# Shaping a nanobody against a response regulator receiver domain

A tryptophan, set in a loop just after a helical arginine, marks this site on a response regulator receiver domain-containing protein from Alphaproteobacteria. All structures and binding effects here are computed estimates that only experiments could confirm.

Target: MDMCDLVEEAGFEAVLARDADHAIAILTGRLDITIVFTDIDMPGSMNGLKLAAAIRERWPPIEIIITTAGLAPDLSSLPARAIFLPKPLVPDDAIRTLQTLAP

Starting nanobody: QVQLQESGGGVVGPGGSLRLACAFSGRTSGIDNMAWFRQTPGEERDFVAAITSAGGFTSYGDFVEGRFTITRDNAKNTVNLQMNFLKPEDTADYYCAARQWIGRGRPRVYWGQGTQVTVSS

Predicted starting complex, target first:
């Protein structure tokens, strides 16, 4: 089950981004995005940690979930209130986390 | 509630300039994003430009190609769109929008009524 499947099973519309720049463009052009779910090792000009920091700086209310297959990031490097989910994602835990962030 | 009112639209020749303004009023706390969109009949709205309340970060749709500038005047509660080097394909209704967060995870989006921009030869 991939991340899109988990997001949709949790009751959200999944909107895919190819990389961090595309994610910023989506967030800029779509006013209905409330949660960003990002892998640290994304293709493009910046990684998921840099993306998360940019989102927190620009749109403080947007919720951020960060995941990685590699080493857990230094907690001090995470944006405020960001949630870390290690891979492999346990579907029930991921879905529960997303539902906790729903209005 | 937040009310949005656009102004500054009109008719201009190719290569011309227009400055759109969006005045917002009412209970404005919690607005994190203000934006301009445009729409031609029978098509979906296209993103034009946005500016954040935090840090004043700006973003533009690809078709803008450096020709438009969004700014915010906090003292006047306005967001402005300076449009230069206008082309016939820029002809559209231009809408202002604002996103307000009522509580955690609870965004609300407000739209203005639109202002027409016509670029004609």
């Amino acid at each position: 089950m991939d991340m899109c499947d988990l997001v949709e099973e949790a009751g959200f519309e999944a909107v895919l981004a190819r990389d961090a720049d595309h994610a910023i463009a989506i967030l800029t052009g779509r006013l209905d995005i409330t949660i960003v779910f990002t892998d640290i090792d994304m293709p493009g000009s910046m990684n998921g940690l840099k993306l998360a920091a940019a989102i927190r700086e620009r749109w403080p209310p947007i919720e951020i979930i960060i995941t990685t297959a590699g080493l857990a990031p230094d907690l001090s490097s995470l944006p405020a209130r960001a949630i870390f989910l290690p891979k492999p994602l346990v579907p029930d835990d991921a879905i529960r986390t997303l539902q906790t962030l729903a209005p | 509630q937040v009310q949005l009112q656009e102004s500054g639209g009109g008719v201009v020749g190719p290569g011309g300039s227009l400055r759109l303004a969006c005045a917002f009023s009412g209970r404005t706390s919690g607005i994190d994003n203000m934006a301009w969109f445009r729409q031609t009949p029978g098509e979906e709205r296209d993103f034009v430009a946005a500016i954040t309340s935090a840090g004043g970060f700006t973003s533009y749709g690809d078709f803008v190609e450096g020709r438009f500038t969004i700014t915010r005047d906090n003292a006047k509660n306005t967001v402005n769109l300076q449009m230069n080097f206008l082309k016939p394909e820029d002809t559209a209704d231009y809408y202002c929008a604002a996103r307000q967060w009522i509580g955690r995870g609870r965004p609300r989006v407000y739209w203005g009524q639109g202002t027409q921009v016509t670029v004609s030869s």

Numbering runs sequentially along each chain, without an antibody scheme. Target residues are labelled as such; all others are the nanobody's. Each step is compared with the working design, the best so far, which changes only when replacements are kept.

## The edges and centre of the interface

Step 1. What do p.Asp32Tyr and p.Ala97Pro do? Asp32 in CDR1 rests against target Pro61, and Ala97 in CDR3 grazes target Leu31.

Result: A predicted loss, with no reliable binding pose. Tyrosine's bulk or proline's backbone constraint could be responsible.

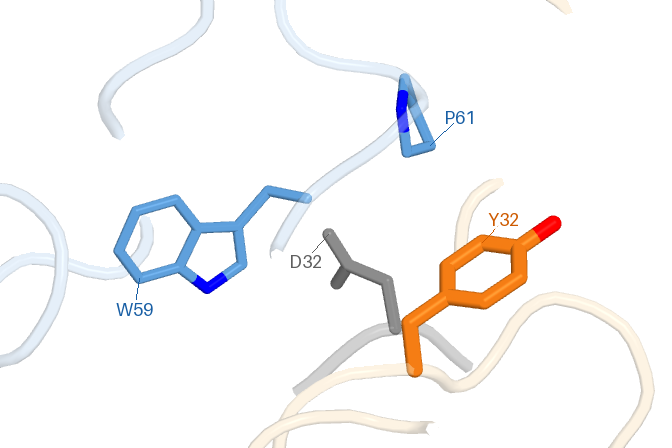
Here p.Asp32Tyr is overlaid on the earlier pose near target Trp59 and Pro61, with the old side chain gray, the new orange and the target blue. Throughout, dashed lines are the polar contacts of just the one model drawn; the text follows the consensus of the predictions, so the two can differ.

Step 2. How do p.Ser59Asp and p.Val109Ile fare? Ser59 in CDR2 hydrogen-bonds to target Thr28, while Val109 in CDR3 touches target Leu31.

Result: The pair brings a predicted gain and is kept. Asp59 preserves the hydrogen bond, and the longer Ile109 also reaches target Asp32. Either could contribute.

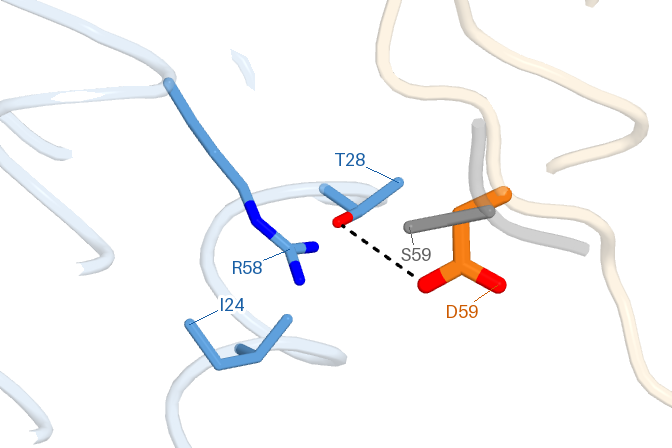
The p.Ser59Asp site with target Ile24, Thr28 and Arg58.

Step 3. What follows from p.Phe57Tyr and p.Ile109Leu? Phe57 in CDR2 lies against target Glu57 and Arg58, and Ile109 against target Leu31 and Asp32.

Result: A large predicted loss, leaving no dependable pose. The added hydroxyl or shifted branch may fit poorly.

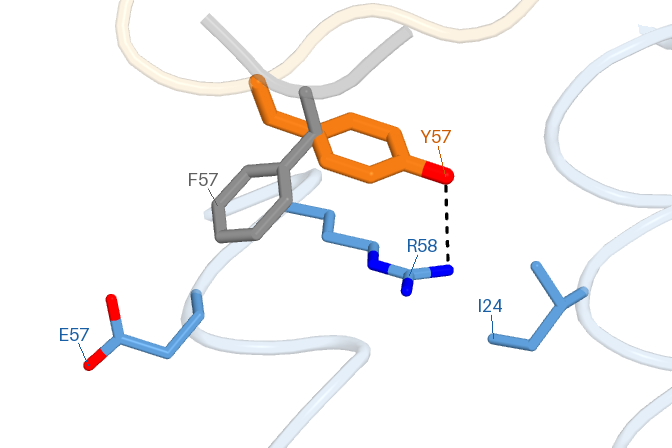
The p.Phe57Tyr site with target Ile24, Glu57 and Arg58.

## CDR2 and its neighbours along the target helices

Step 4. What does p.Gly56Asp change? Gly56 in CDR2 has no lasting target contact.

Result: This predicted gain is kept. Asp56 forms a salt bridge with target Arg58, the likely benefit. The interface also shifts: Asn33 trades packing on target Trp59 for hydrogen bonds to the backbone of target Leu27 and Thr28. Asp32 moves from target Pro61 to Trp59, and Phe37 leaves target Leu31.

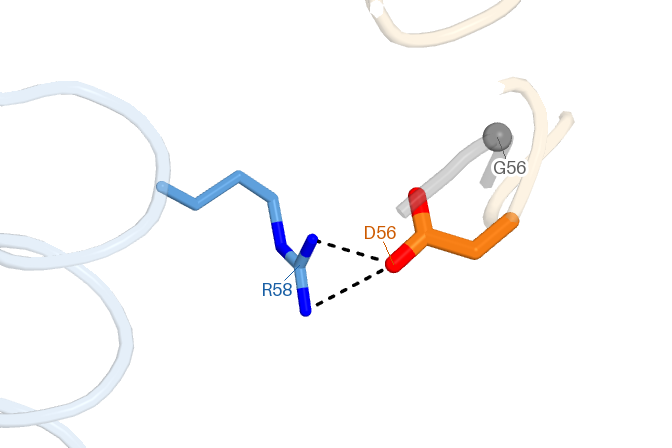
The p.Gly56Asp site by target Arg58, with the old binder overlaid on the new pose.

Step 5. What about p.Ala35Leu with p.Phe57Arg? Ala35 in CDR1 brushes target Leu31, and Phe57 now contacts target Ile24 and Arg58.

Result: The predicted loss is large, and no convincing pose emerges. Leucine may crowd position 35, or target Arg58 may repel the new arginine.

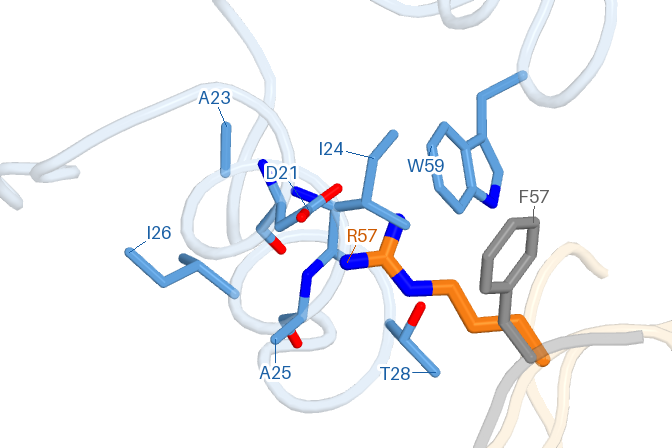
An overlay of p.Phe57Arg on the earlier pose near target Ile24, Thr28 and Trp59.

Step 6. How do p.Ala50Leu and p.Asp59Tyr behave? In CDR2, Ala50 meets target Thr28, and Asp59 now rests on target Thr28 and Gly29.

Result: Together they give a large predicted loss and an uncertain pose. Both add bulk against the target helix, where room may be scarce.

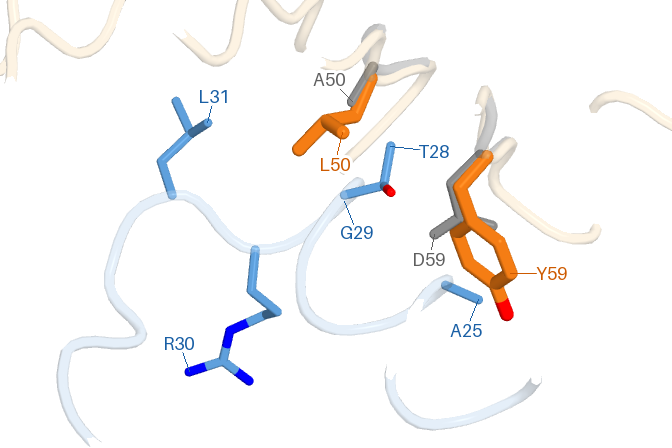
An overlay of p.Asp59Tyr and p.Ala50Leu on the earlier pose near target Thr28 and Gly29.

Step 7. What comes of p.Asp59Ser and p.Arg99Phe? Asp59 contacts target Thr28 and Gly29. Arg99 in CDR3 lies against target Leu31 and hydrogen-bonds to its backbone.

Result: A large predicted loss, without a trustworthy pose. Ser59 supported a pose in the starting design, so suspicion falls on Phe99, whose ring cannot donate that hydrogen bond.

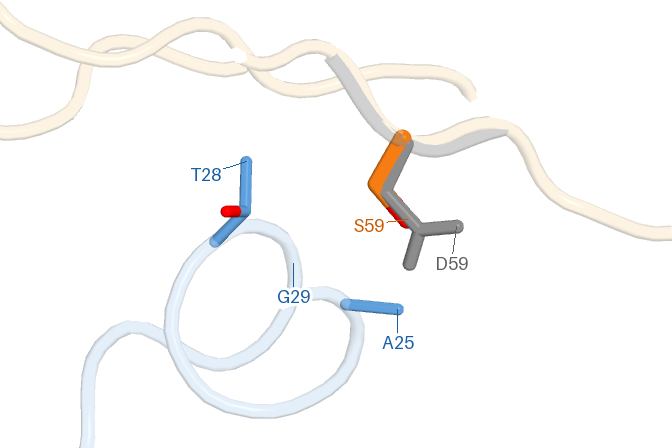
An overlay of p.Asp59Ser on the earlier pose near target Ala25, Thr28 and Gly29.

Step 8. What happens with p.Asp56Tyr and p.Gly103Ser? Asp56 pairs with target Arg58, while Gly103 in CDR3 skims target Pro61.

Result: The variant takes a large predicted loss, its pose unresolved. Tyrosine cannot form the salt bridge, and serine may also restrict the loop.

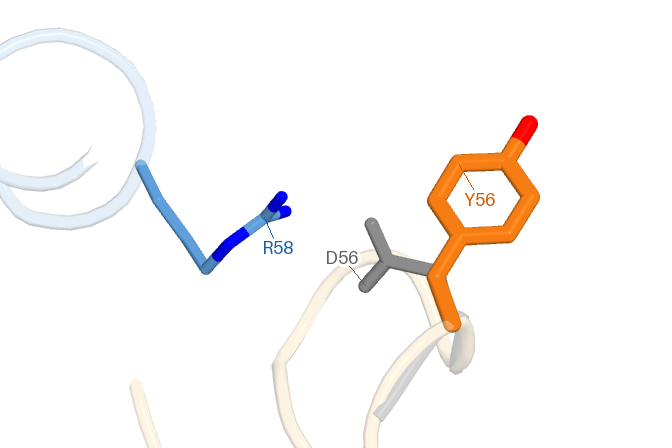
An overlay of p.Asp56Tyr on the earlier pose by target Arg58.

Step 9. How do p.Thr52Ser and p.Thr58Ala compare? In CDR2, Thr52 sits against target Thr28, which Thr58 only grazes.

Result: A predicted loss. Both new residues merely brush target Thr28. Asn33 picks up packing there, Ala50 shifts to target Gly29, and Arg104 touches target Glu63. Losing Thr52's methyl may loosen the fit, though its effect is not isolated.

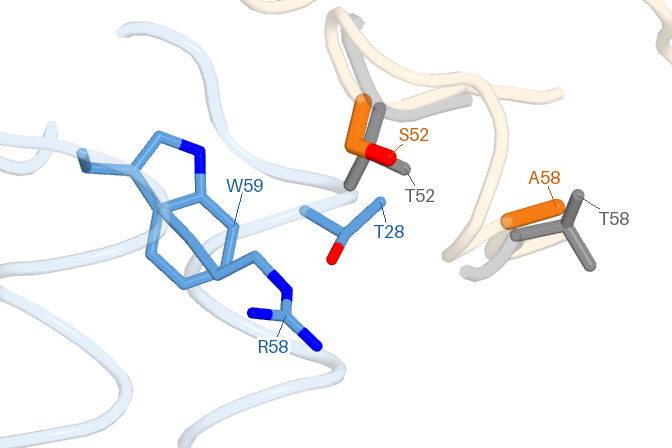
The p.Thr52Ser and p.Thr58Ala sites with target Thr28, Arg58 and Trp59.

Step 10. What does p.Ile51Leu do? Ile51 in CDR2 has only marginal contact with target Thr28.

Result: The swap causes a large predicted loss, with no credible pose. The contacts do not explain this; isoleucine may support CDR2's shape.

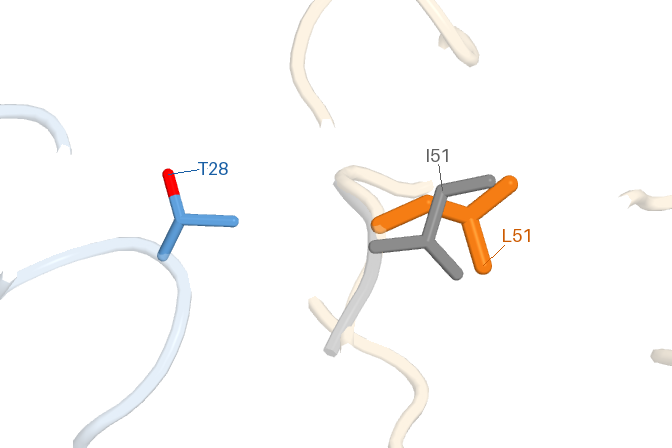
The p.Ile51Leu site with target Thr28.

Step 11. What about p.Asp56Ser with p.Thr58Trp? Asp56 bridges to target Arg58, and Thr58 lightly touches target Thr28.

Result: A large predicted loss follows, and the pose is unreliable. The missing charge, the bulky indole or both may be responsible.

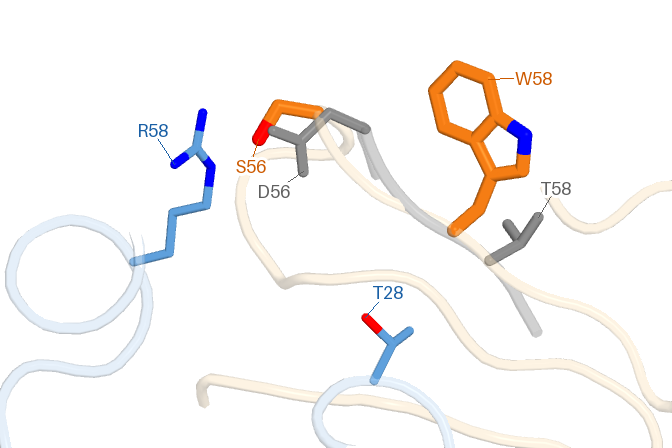
The p.Asp56Ser and p.Thr58Trp sites with target Thr28 and Arg58.

Step 12. How does p.Thr52Tyr fare? Thr52 nestles against target Thr28.

Result: The predicted loss is large. Tyr52 lies against target Arg58 and Trp59 instead. Asp32 returns to target Pro61, Phe37 to target Leu31 and Phe47 to target Thr28, but Asn33 loses its hydrogen bonds to the target backbone. The ring probably displaces the nanobody from its better seating.

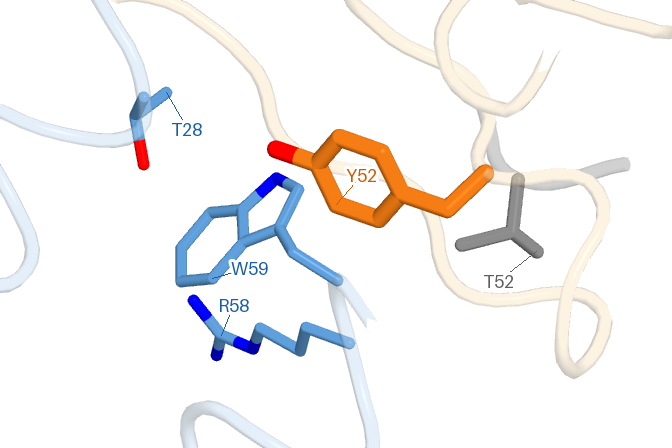
The p.Thr52Tyr site by target Thr28, Arg58 and Trp59, with the old binder overlaid on the new pose.

## Around the target's arginines and loops

Step 13. What do p.Asp32Leu and p.Arg104Gln bring? Asp32 touches target Trp59. Arg104 in CDR3, initially paired with target Glu63, now lies against the like-charged target Arg81.

Result: A large predicted loss, with no settled pose. Removing the like charge is not enough here; position 32 may prefer a polar residue, or glutamine may fit poorly.

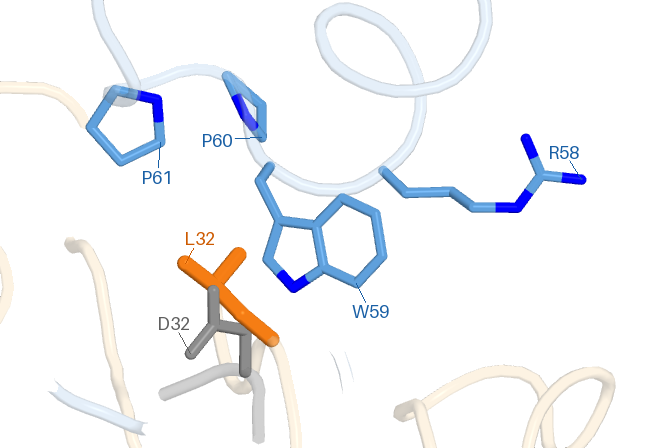
The p.Asp32Leu site with target Arg58, Trp59, Pro60 and Pro61.

Step 14. What is the effect of p.Asp56Arg? Asp56 is salt-bridged to target Arg58.

Result: Reversing the charge gives a large predicted loss and no reliable pose. Attraction probably becomes repulsion, consistent with aspartate outperforming every alternative tried here.

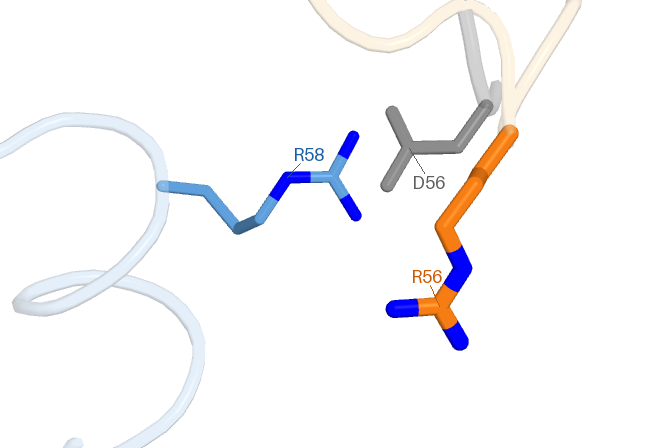
The p.Asp56Arg site with target Arg58.

Step 15. How do p.Ala35Asn and p.Gly105Phe behave? Ala35 skims target Leu31, and Gly105 in CDR3 shares a backbone-to-backbone hydrogen bond with target Pro61.

Result: The pair incurs a large predicted loss, leaving the pose in doubt. Phenylalanine may prevent the close backbone approach, or asparagine may crowd position 35.

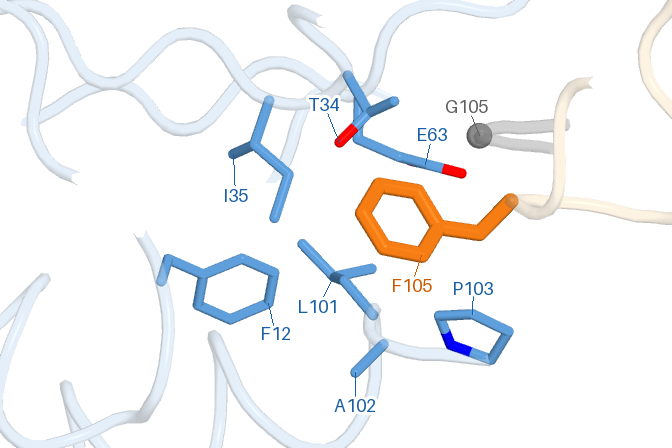
The p.Gly105Phe site with target Thr34, Glu63 and Pro103.

Step 16. What follows from p.Phe57Leu and p.Arg104His? Phe57 contacts target Ile24 and Arg58, and Arg104 sits against target Arg81.

Result: A predicted gain, so both are kept. Leu57 retains contact with target Arg58, while His104 hydrogen-bonds to target Arg81. Ala50 shifts to target Gly29, and Asp32 leaves target Trp59. Mostly neutral histidine plausibly relieves repulsion, although leucine may share the credit.

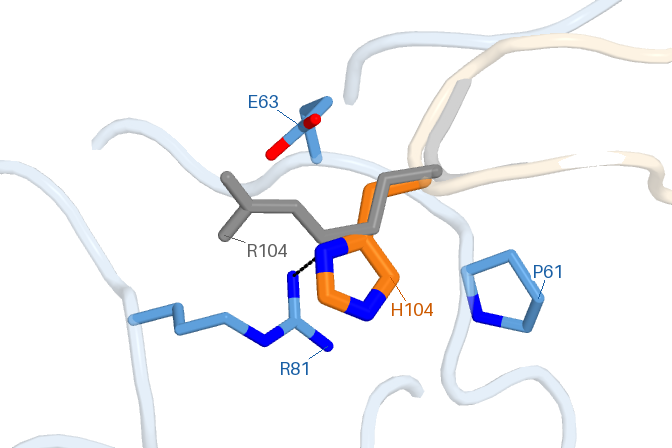
The p.Arg104His site with target Pro61, Glu63 and Arg81.

## The whole interface

The best design carries p.Gly56Asp, p.Phe57Leu, p.Ser59Asp, p.Arg104His and p.Val109Ile. It shows a large predicted gain over the start, with moderate confidence in the modelled interface.

Final nanobody: QVQLQESGGGVVGPGGSLRLACAFSGRTSGIDNMAWFRQTPGEERDFVAAITSAGDLTDYGDFVEGRFTITRDNAKNTVNLQMNFLKPEDTADYYCAARQWIGHGRPRIYWGQGTQVTVSS

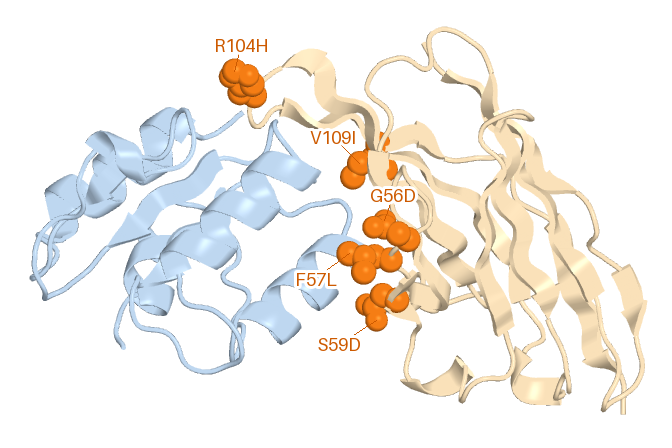
The final complex, with the target pale blue, the binder pale orange and changed side chains as orange spheres.

The predictions most clearly favor an acidic residue at binder position 56, facing target Arg58, with nonpolar Leu57 alongside. Target Thr28 and Gly29 suit compact partners: Ala50, Thr52 and Asp59. Asn33 supplies hydrogen bonds to the target backbone and to target Trp59.

In CDR3, the favored arrangement places Arg99 and Ile109 at target Leu31, Gly105 against the backbone of target Pro61, and hydrogen-bonding His104 at target Arg81. Trp101, never varied, covers target Thr34, Pro61 and Ile62.

The predictions argue against positive charge at binder position 56, a large ring at 52 and leucine at 51. Evidence from paired replacements also cautions against extra bulk at 35, 50, 58, 59 and 105, and against giving up Arg99's hydrogen bond.